# Antibody Fv variants against an excisionase-family DNA binding protein

The target was an excisionase-family DNA binding domain protein from Actinomycetes.

Target sequence: MTIAHPNTAQRPGDPRAAAPRQAERLMTPGQVAALFNVNPKTVTRWAGAGLLGSVRTPGGHRRFRASEVFALLNQNTTQ

Starting Fv, with heavy (HC) and light (LC) chains each numbered sequentially: VH: QVQLVQSGAEVKKPGASVKVSCKAFGYTSIHDAIHWVRQAPGQGLEWVGWISLLEGYTNYAQKFQGRVTMTRDTSISTAYMELSRLRSDDTAVYYCARKRRGNPYLDIWGQGTMVTVSS VL: DIQMTQSPSSVSASVGDRVTIACRASESVLFLLNWYQQRPGKAPQLLIYAASRLQSGVPSRFSGSGSGTDFTLTINSLQPEDFATYYCQQALDFPSTFGGGTKLEIK

Modelled complex:
């Protein structure tokens, strides 16, 4: 009998602990930029440099997985 | 301990410009942002825009686009908001507020600057 | 732009009452929803962030809930200092819009 996994959400509403699951919440470059206090072009540059994974919509627009965005934020705690 | 202190009240005529300053005392990071929010007498809060301290990148609410300019001088820990072509419905208290990187909320607010535009 | 709708616009209540304030977004803001308290003549102060997280120093009688488009601020056992105006704000997208406010008045 395997040990049951704990609940996937650590705390409701904690952006750094509550990264979305299946419907892998997708963020626009502008939404990521808002979180980091940067220009959306900076976010696009991160994606081009491989620092942040991205996917494209059917319309070709770049999107970012919320889980990866929050993971990047945790690696860069106060810069 | 961190405090945002804004410049004093202003009385302006329609068509003039106003520039409000917001100076940070205590610890701040170049990675923080300053948001500007206004409140007309007896009314709610209205987001005006924000500026990144590191990049100087700005984003403004559409109704202010073309009339507002936000700048900062990181050497004196001060952000500015300038609103031009003032009209009577620009009469409001203008607040600056800090957003820390990674924290999607405004945790420290200035005391507000009353701008009165007499018709 | 994401529209934020608060209800009610005002509420009268007595000390000791329980009050619930609603905030609805025109599209999902995930959990990036904040609540601010503004006492008369004062700047707003952060009360709750990320829908349900209490800011340091905020009494436990305040609670927030919701995600996506529907959010609630609840104040249990109202105290005299709680008579103020409350604003929600979405922090997902620019412009970072506020709700219209809910004025909480003493009955």
């Amino acid at each position: 009998m395997t040990i049951a996994h704990p609940n996937t959400a650590q705390r409701p509403g904690d952006p750094r602990a509550a990264a979305p699951r299946q419907a892998e919440r997708l963020m626009t470059p502008g939404q990521v930029a808002a979180l980091f206090n940067v220009n959306p072009k900076t976010v696009t540059r991160w994606a081009g440099a491989g620092l942040l994974g991205s996917v494209r919509t059917p319309g070709g627009h770049r999107r970012f997985r919320a889980s990866e965005v929050f993971a990047l934020l945790n690696q860069n705690t106060t810069q | 301990q961190v405090q945002l202190v804004q410049s004093g009240a202003e009385v302006k005529k329609p068509g003039a410009s106003v520039k409000v300053s917001c100076k940070a005392f205590g610890y701040t990071s170049i990675h923080d942002a300053i948001h500007w929010v206004r409140q007309a007498p007896g009314q709610g809060l209205e987001w005006v825009g924000w500026i990144s301290l590191l990049e100087g990148y700005t984003n403004y609410a559409q109704k202010f686009q073309g009339r507002v300019t936000m700048t900062r001088d990181t050497s004196i820990s001060t952000a500015y908001m300038e609103l031009s072509r003032l009209r009577s419905d620009d009469t409001a208290v203008y607040y600056c507020a800090r957003k820390r990187r990674g924290n999607p909320y405004l945790d420290i607010w200035g005391q507000g600057t009353m701008v009165t535009v007499s018709s | 732009d994401i529209q934020m709708t608060q209800s009610p616009s005002s509420v009268s209540a007595s000390v000791g009452d329980r009050v619930t304030i609603a905030c609805r977004a025109s599209e999902s803001v995930l959990f990036l929803l904040n609540w601010y308290q503004q006492r008369p003549g004062k700047a707003p102060q952060l009360l709750i962030y990320a829908a349900s997280r209490l800011q340091s120093g905020v009494p436990s009688r305040f609670s927030g809930s919701g995600s996506g488009t529907d959010f609630t601020l609840t104040i249990n056992s109202l105290q005299p200092e709680d008579f103020a105006t409350y604003y929600c704000q979405q922090a997902l997208d620019f412009p970072s819009t506020f709700g219209g406010g809910t004025k909480l008045e003493i009955k």

All structures and binding outcomes here were predicted computationally, and none was measured.

## HC A33P + LC L30I

In the starting design, the first parent, HC A33 rested against target N37 and LC L30 against target R25. Binding-wise, the A33P + L30I variant was predicted to be severely impaired. No reliable pose emerged. Proline may have distorted the backbone beside N37, but neither replacement was tested alone.

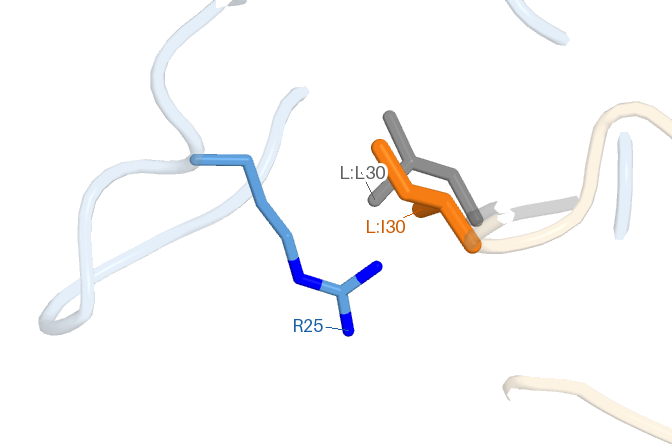
LC L30I near target R25, overlaid on the parent's pose, with the old side chain gray, the new one orange and target residues blue. Each close-up shows one of several predicted models, with close polar atoms joined by dashes; only those that persist from model to model count as bonds in the text.

## HC Y57Q + LC F94W

HC Y57 lay against target N39 and P40, and LC F94 against target A34. The variant showed far poorer predicted binding and could not be placed confidently. Losing the aromatic face against P40 or crowding A34 could each have been responsible.

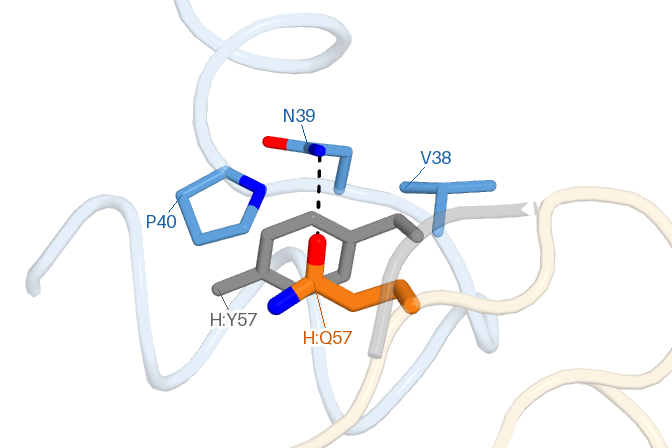
HC Y57Q with target V38, N39 and P40.

## HC G102L + LC F31E + LC F94E

HC G102 made a backbone-to-backbone hydrogen bond with target L35, while LC F31 and F94 touched target F70 and A34, respectively. With these replacements in place, predicted binding was stronger than for the parent, and all three were carried forward.

The pose shifted. HC L102 kept the hydrogen bond and packed against target L35, F36, L73 and N76, whereas both glutamates only grazed the target. LC L30 also reached target F70. Covering a largely hydrophobic helical patch from CDR-H3 plausibly helped, although the leucine's share was not isolated.

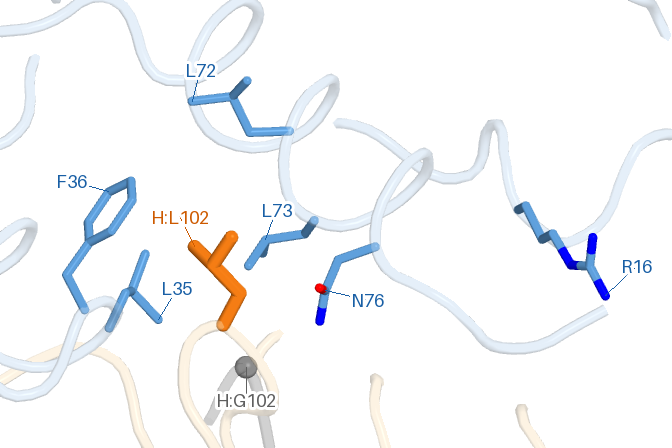
HC G102L with target L35, F36, L72, L73 and N76.

## HC K99Q + LC L32V + LC R53W

HC K99 hydrogen-bonded to target N37 and the backbone of A34 and L35. LC L32 contacted target F70, and LC R53 brushed target N74. Binding-wise, the variant was modelled as greatly impaired, with no dependable pose. Shorter, neutral glutamine probably could not reproduce lysine's bonds, though the LC replacements may also have hurt.

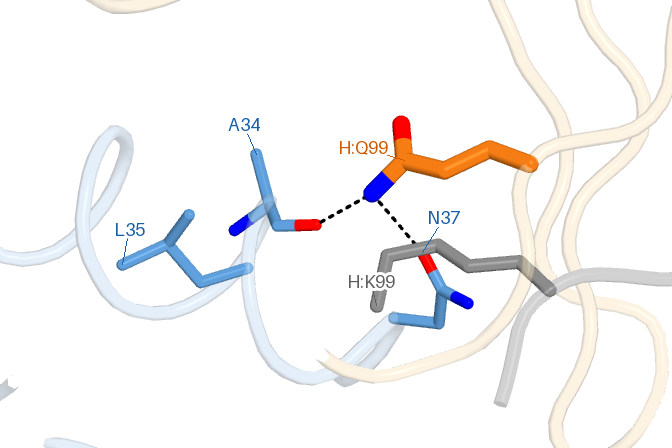
HC K99Q with target A34, L35 and N37.

## LC E31F + LC L32V + LC R53M

LC E31 grazed target F70, LC L32 packed against it, and LC R53 lightly touched target N74. The variant showed poorer computed binding. In a shifted pose, LC F31 met target P15 and F70, LC V32 stayed on F70, and LC M53 had no stable partner. LC L92 moved from target Q31 to F70. These contacts did not clearly explain the decline.

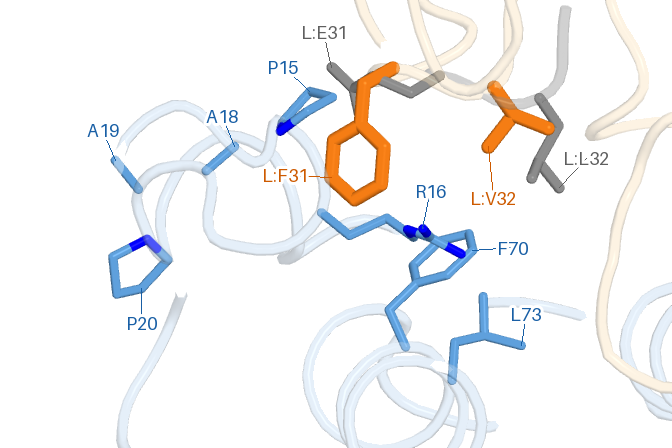
LC E31F + L32V with target residues including P15, F70 and L73.

## HC L102W + HC Y105G

HC L102 lay against target L35, F36, L73 and N76, while HC Y105 had no lasting contact. With L102W + Y105G in place, modelled binding was stronger than for the parent, and this variant became the new parent.

HC W102 covered target F36, L72, L73 and N76, and LC E31 and E94 settled against target F70 and A34. The hydrogen bonds from HC 102 to target L35 and from HC K99 to target A34 were lost. The broad indole probably suited the hydrophobic patch, though glycine may also have helped the loop adjust.

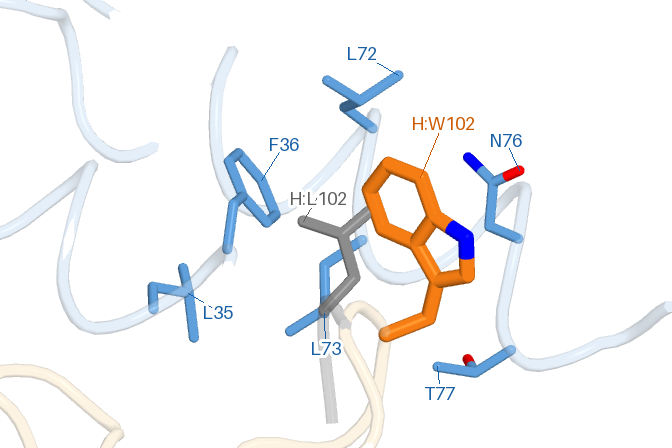
HC L102W with target L35, F36, L72, L73, N76 and T77.

## HC A33I + HC R100K

HC A33 sat against target N37, which HC R100 only skimmed. Binding-wise, the variant was predicted to be impaired. Both new residues kept those contacts, but HC W50 lost its packing with target N37 and V38, as did HC E55 with V38. The branched isoleucine may have held this target loop away from them.

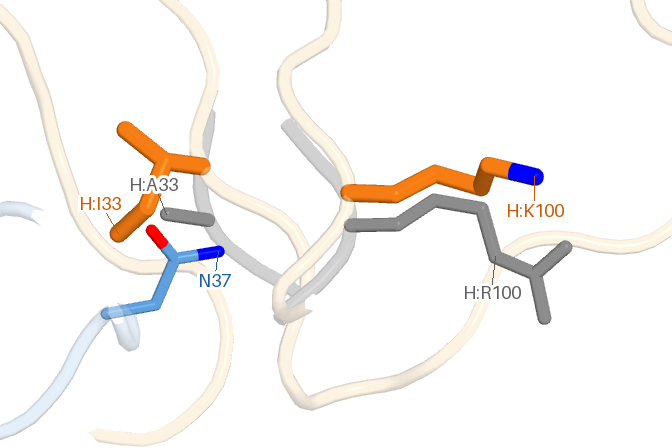
HC A33I + R100K with target N37.

## LC Y49F + LC E94V

Framework residue LC Y49 grazed target T77, and LC E94 rested on target A34. The variant showed essentially unchanged predicted binding, so the parent was retained. LC F49 packed more closely against T77 while LC V94 scarcely reached A34, suggesting minor or offsetting effects.

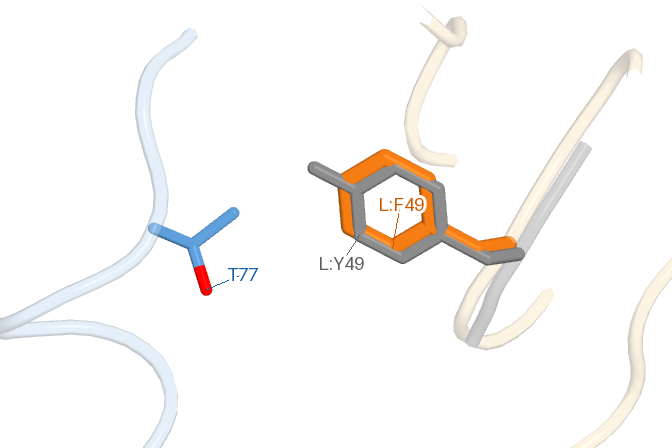
LC Y49F with target T77.

## HC R101I + LC L30V + LC L32I

HC R101 hydrogen-bonded to the backbone of target F36 and lay against F36 and W46. LC L30 touched target R25, M27 and F70, and LC L32 also met F70. With the replacements in place, computed binding was weaker than for the parent.

HC I101 kept only its F36 packing. LC V30 touched target R25 and A66, LC I32 stayed on F70, and LC E31 lost a salt bridge to R25. Isoleucine lacks arginine's reach and side-chain hydrogen-bond donors, which may explain part of the loss.

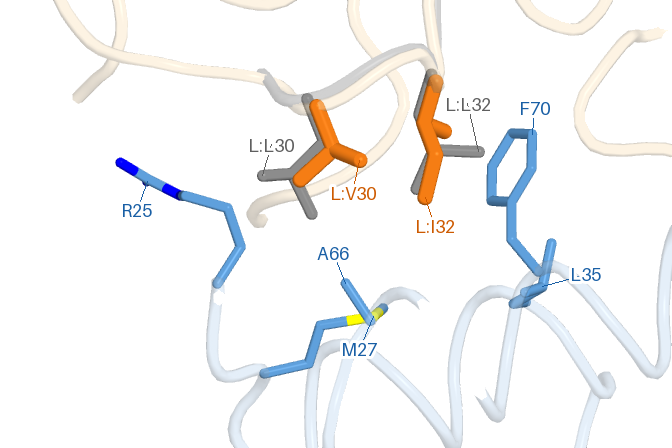
LC L30V + L32I with target R25, M27, L35, A66 and F70.

## HC A33L + HC K99R

HC A33 touched target N37, while HC K99 bonded to N37 and the target L35 backbone. Binding-wise, the variant was computed to be severely impaired, and no trustworthy pose was found. The positive charge was preserved, so excess bulk around N37, from either replacement, was a plausible cause.

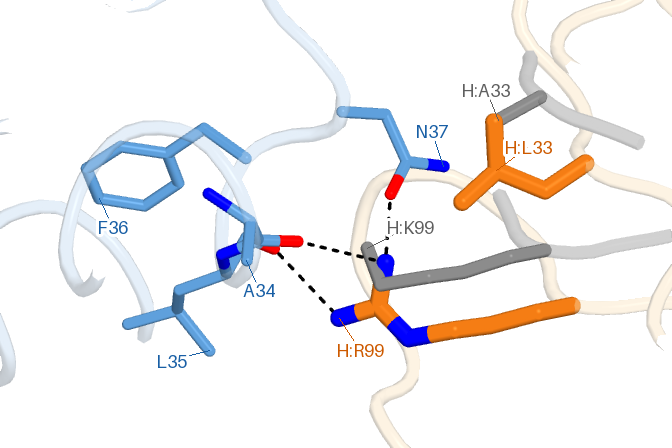
HC A33L + K99R with target A34, L35, F36 and N37.

## HC D32N + HC A33S

HC D32 brushed target N37, and HC A33 packed against it. The variant showed about the same modelled binding and was not carried forward. HC S33 kept the packing and added a hydrogen bond to N37, HC N32 remained marginal, and LC E31 lost its packing with target F70. Serine was apparently small enough to fit, but the variant gained nothing overall.

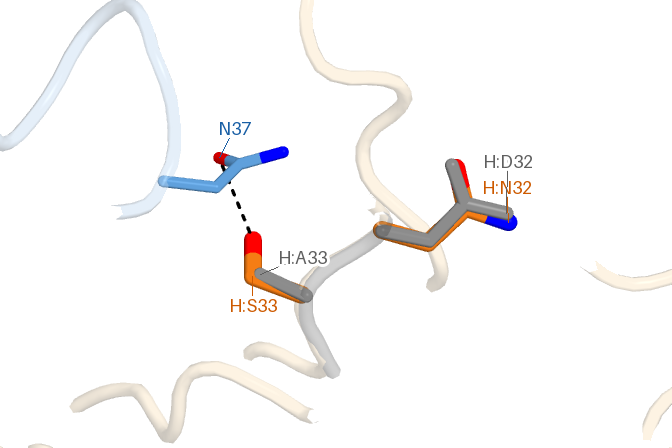
HC D32N + A33S with target N37.

## HC K99L + HC R100S + LC L92N

HC K99 bonded to target L35 and N37, HC R100 skimmed N37, and LC L92 lay against target Q31. With these replacements in place, predicted binding was far weaker than for the parent, and the pose was uncertain. Leucine cannot form side-chain hydrogen bonds, which again implicated the loss of lysine without isolating it.

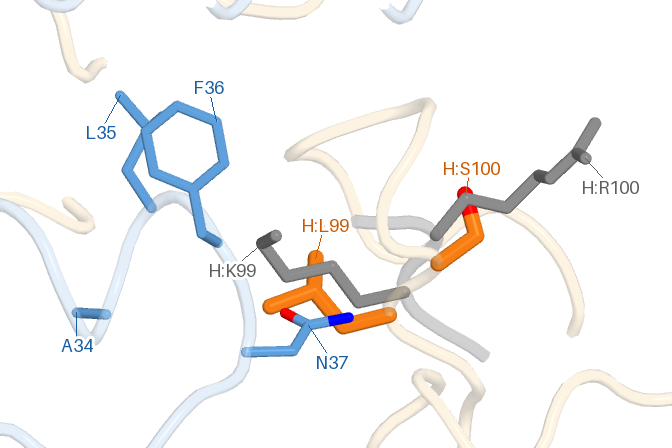
HC K99L + R100S with target A34, L35, F36 and N37.

## HC W50F + HC R101Y

HC W50 covered target N37 and V38, and HC R101 engaged target F36 and W46. Binding-wise, the variant was modelled as impaired. HC F50 made no persistent contact, HC Y101 met target N76 instead, and HC W102 exchanged target F36 and L72 for T77. Looser packing on both the N37 loop and the hydrophobic patch probably contributed.

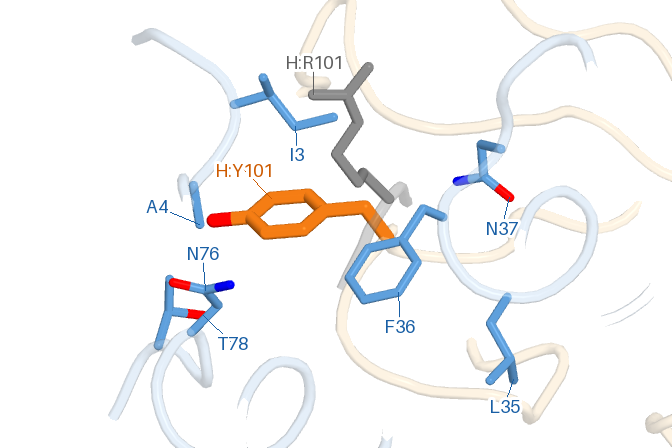
HC R101Y with target residues including L35, F36, N37 and N76.

## HC R101M + LC L32F

HC R101 bonded to the target F36 backbone and packed against F36 and W46, while LC L32 touched target F70. The variant showed poorer predicted binding. HC M101 touched target M1 and F36 but lacked the hydrogen bond and the W46 contact. LC F32 spread across target M27, L35 and F70, while LC L30 lost F70. The added aromatic packing apparently did not offset these losses.

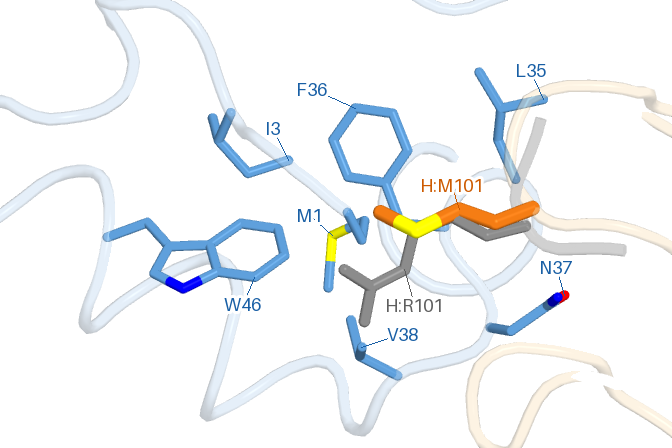
HC R101M with target residues including M1, F36 and W46.

## LC L32R + LC R53S

LC L32 rested on target F70, and in this parent LC R53 hydrogen-bonded to target N74. With L32R + R53S in place, expected binding was far weaker than for the parent. The pose moved: LC R32 lay against target L35 and F70, LC S53 had no consistent partner, and HC W102 lost target F36 and L72. Placing a charge against this nonpolar surface was the likelier cause.

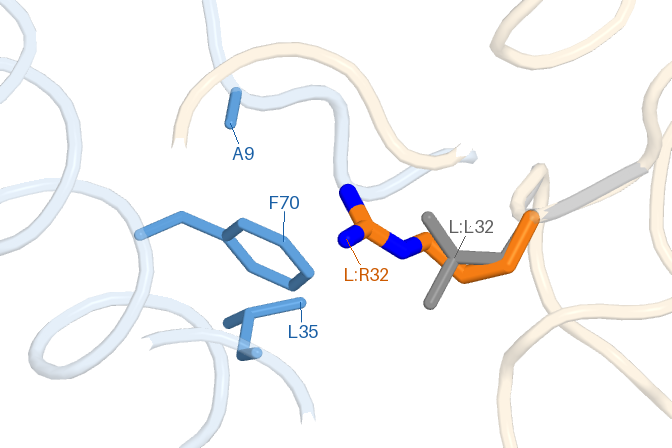
LC L32R with target A9, L35 and F70, the parent overlaid on the variant's pose.

## LC R53L + LC D93K

LC R53 and D93 hydrogen-bonded to target N74 and Q31, respectively. Binding-wise, the variant was predicted to be essentially unchanged, and the parent was kept. LC L53 had no lasting contact and LC K93 only grazed Q31, suggesting that neither hydrogen bond mattered much.

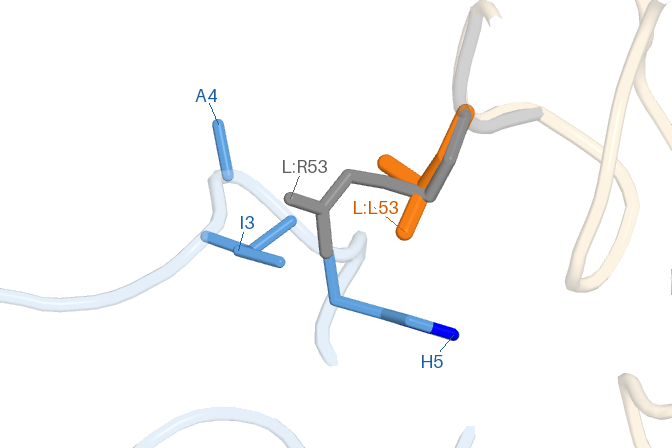
LC R53L with target I3, A4 and H5, the parent overlaid on the variant's pose.

## HC G102W + HC Y105G + LC F31E + LC F94E

The best design overall was the HC L102W + Y105G variant, which inherited LC F31E + F94E. It had a confidently modelled interface and was predicted to bind far better than the start.

Final sequence: VH: QVQLVQSGAEVKKPGASVKVSCKAFGYTSIHDAIHWVRQAPGQGLEWVGWISLLEGYTNYAQKFQGRVTMTRDTSISTAYMELSRLRSDDTAVYYCARKRRWNPGLDIWGQGTMVTVSS VL: DIQMTQSPSSVSASVGDRVTIACRASESVLELLNWYQQRPGKAPQLLIYAASRLQSGVPSRFSGSGSGTDFTLTINSLQPEDFATYYCQQALDEPSTFGGGTKLEIK

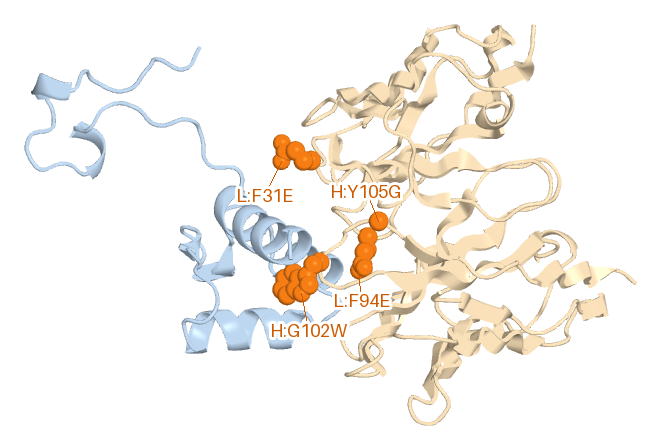
The final complex, with the target pale blue, the binder pale orange and side chains differing from the start as orange spheres.

The predictions favored a binder that gripped the target's N37 loop and covered the neighboring hydrophobic helical surface. Because replacements always came in groups, the preferences at single positions remain inferences.

Around the loop, they favored lysine at HC 99 for bonding to target L35 and N37, arginine at HC 101 for reaching target F36 and W46, tryptophan at HC 50, and a small alanine or serine at HC 33. HC Y57 supplied an aromatic face for target N39 and P40. HC H31 and E55 also bonded to this loop but were never varied.

On the helices, they favored a large hydrophobic residue at HC 102, best as tryptophan paired with HC G105, and leucines at LC 30 and 32 against target F70. LC E31 offered a negative charge to target R25. LC 49, 53, 93 and 94 tolerated some change.

The predictions argued against replacing HC K99 or R101, putting proline or bulk at HC 33, shrinking the aromatics at HC 50 and 57, and placing arginine at LC 32.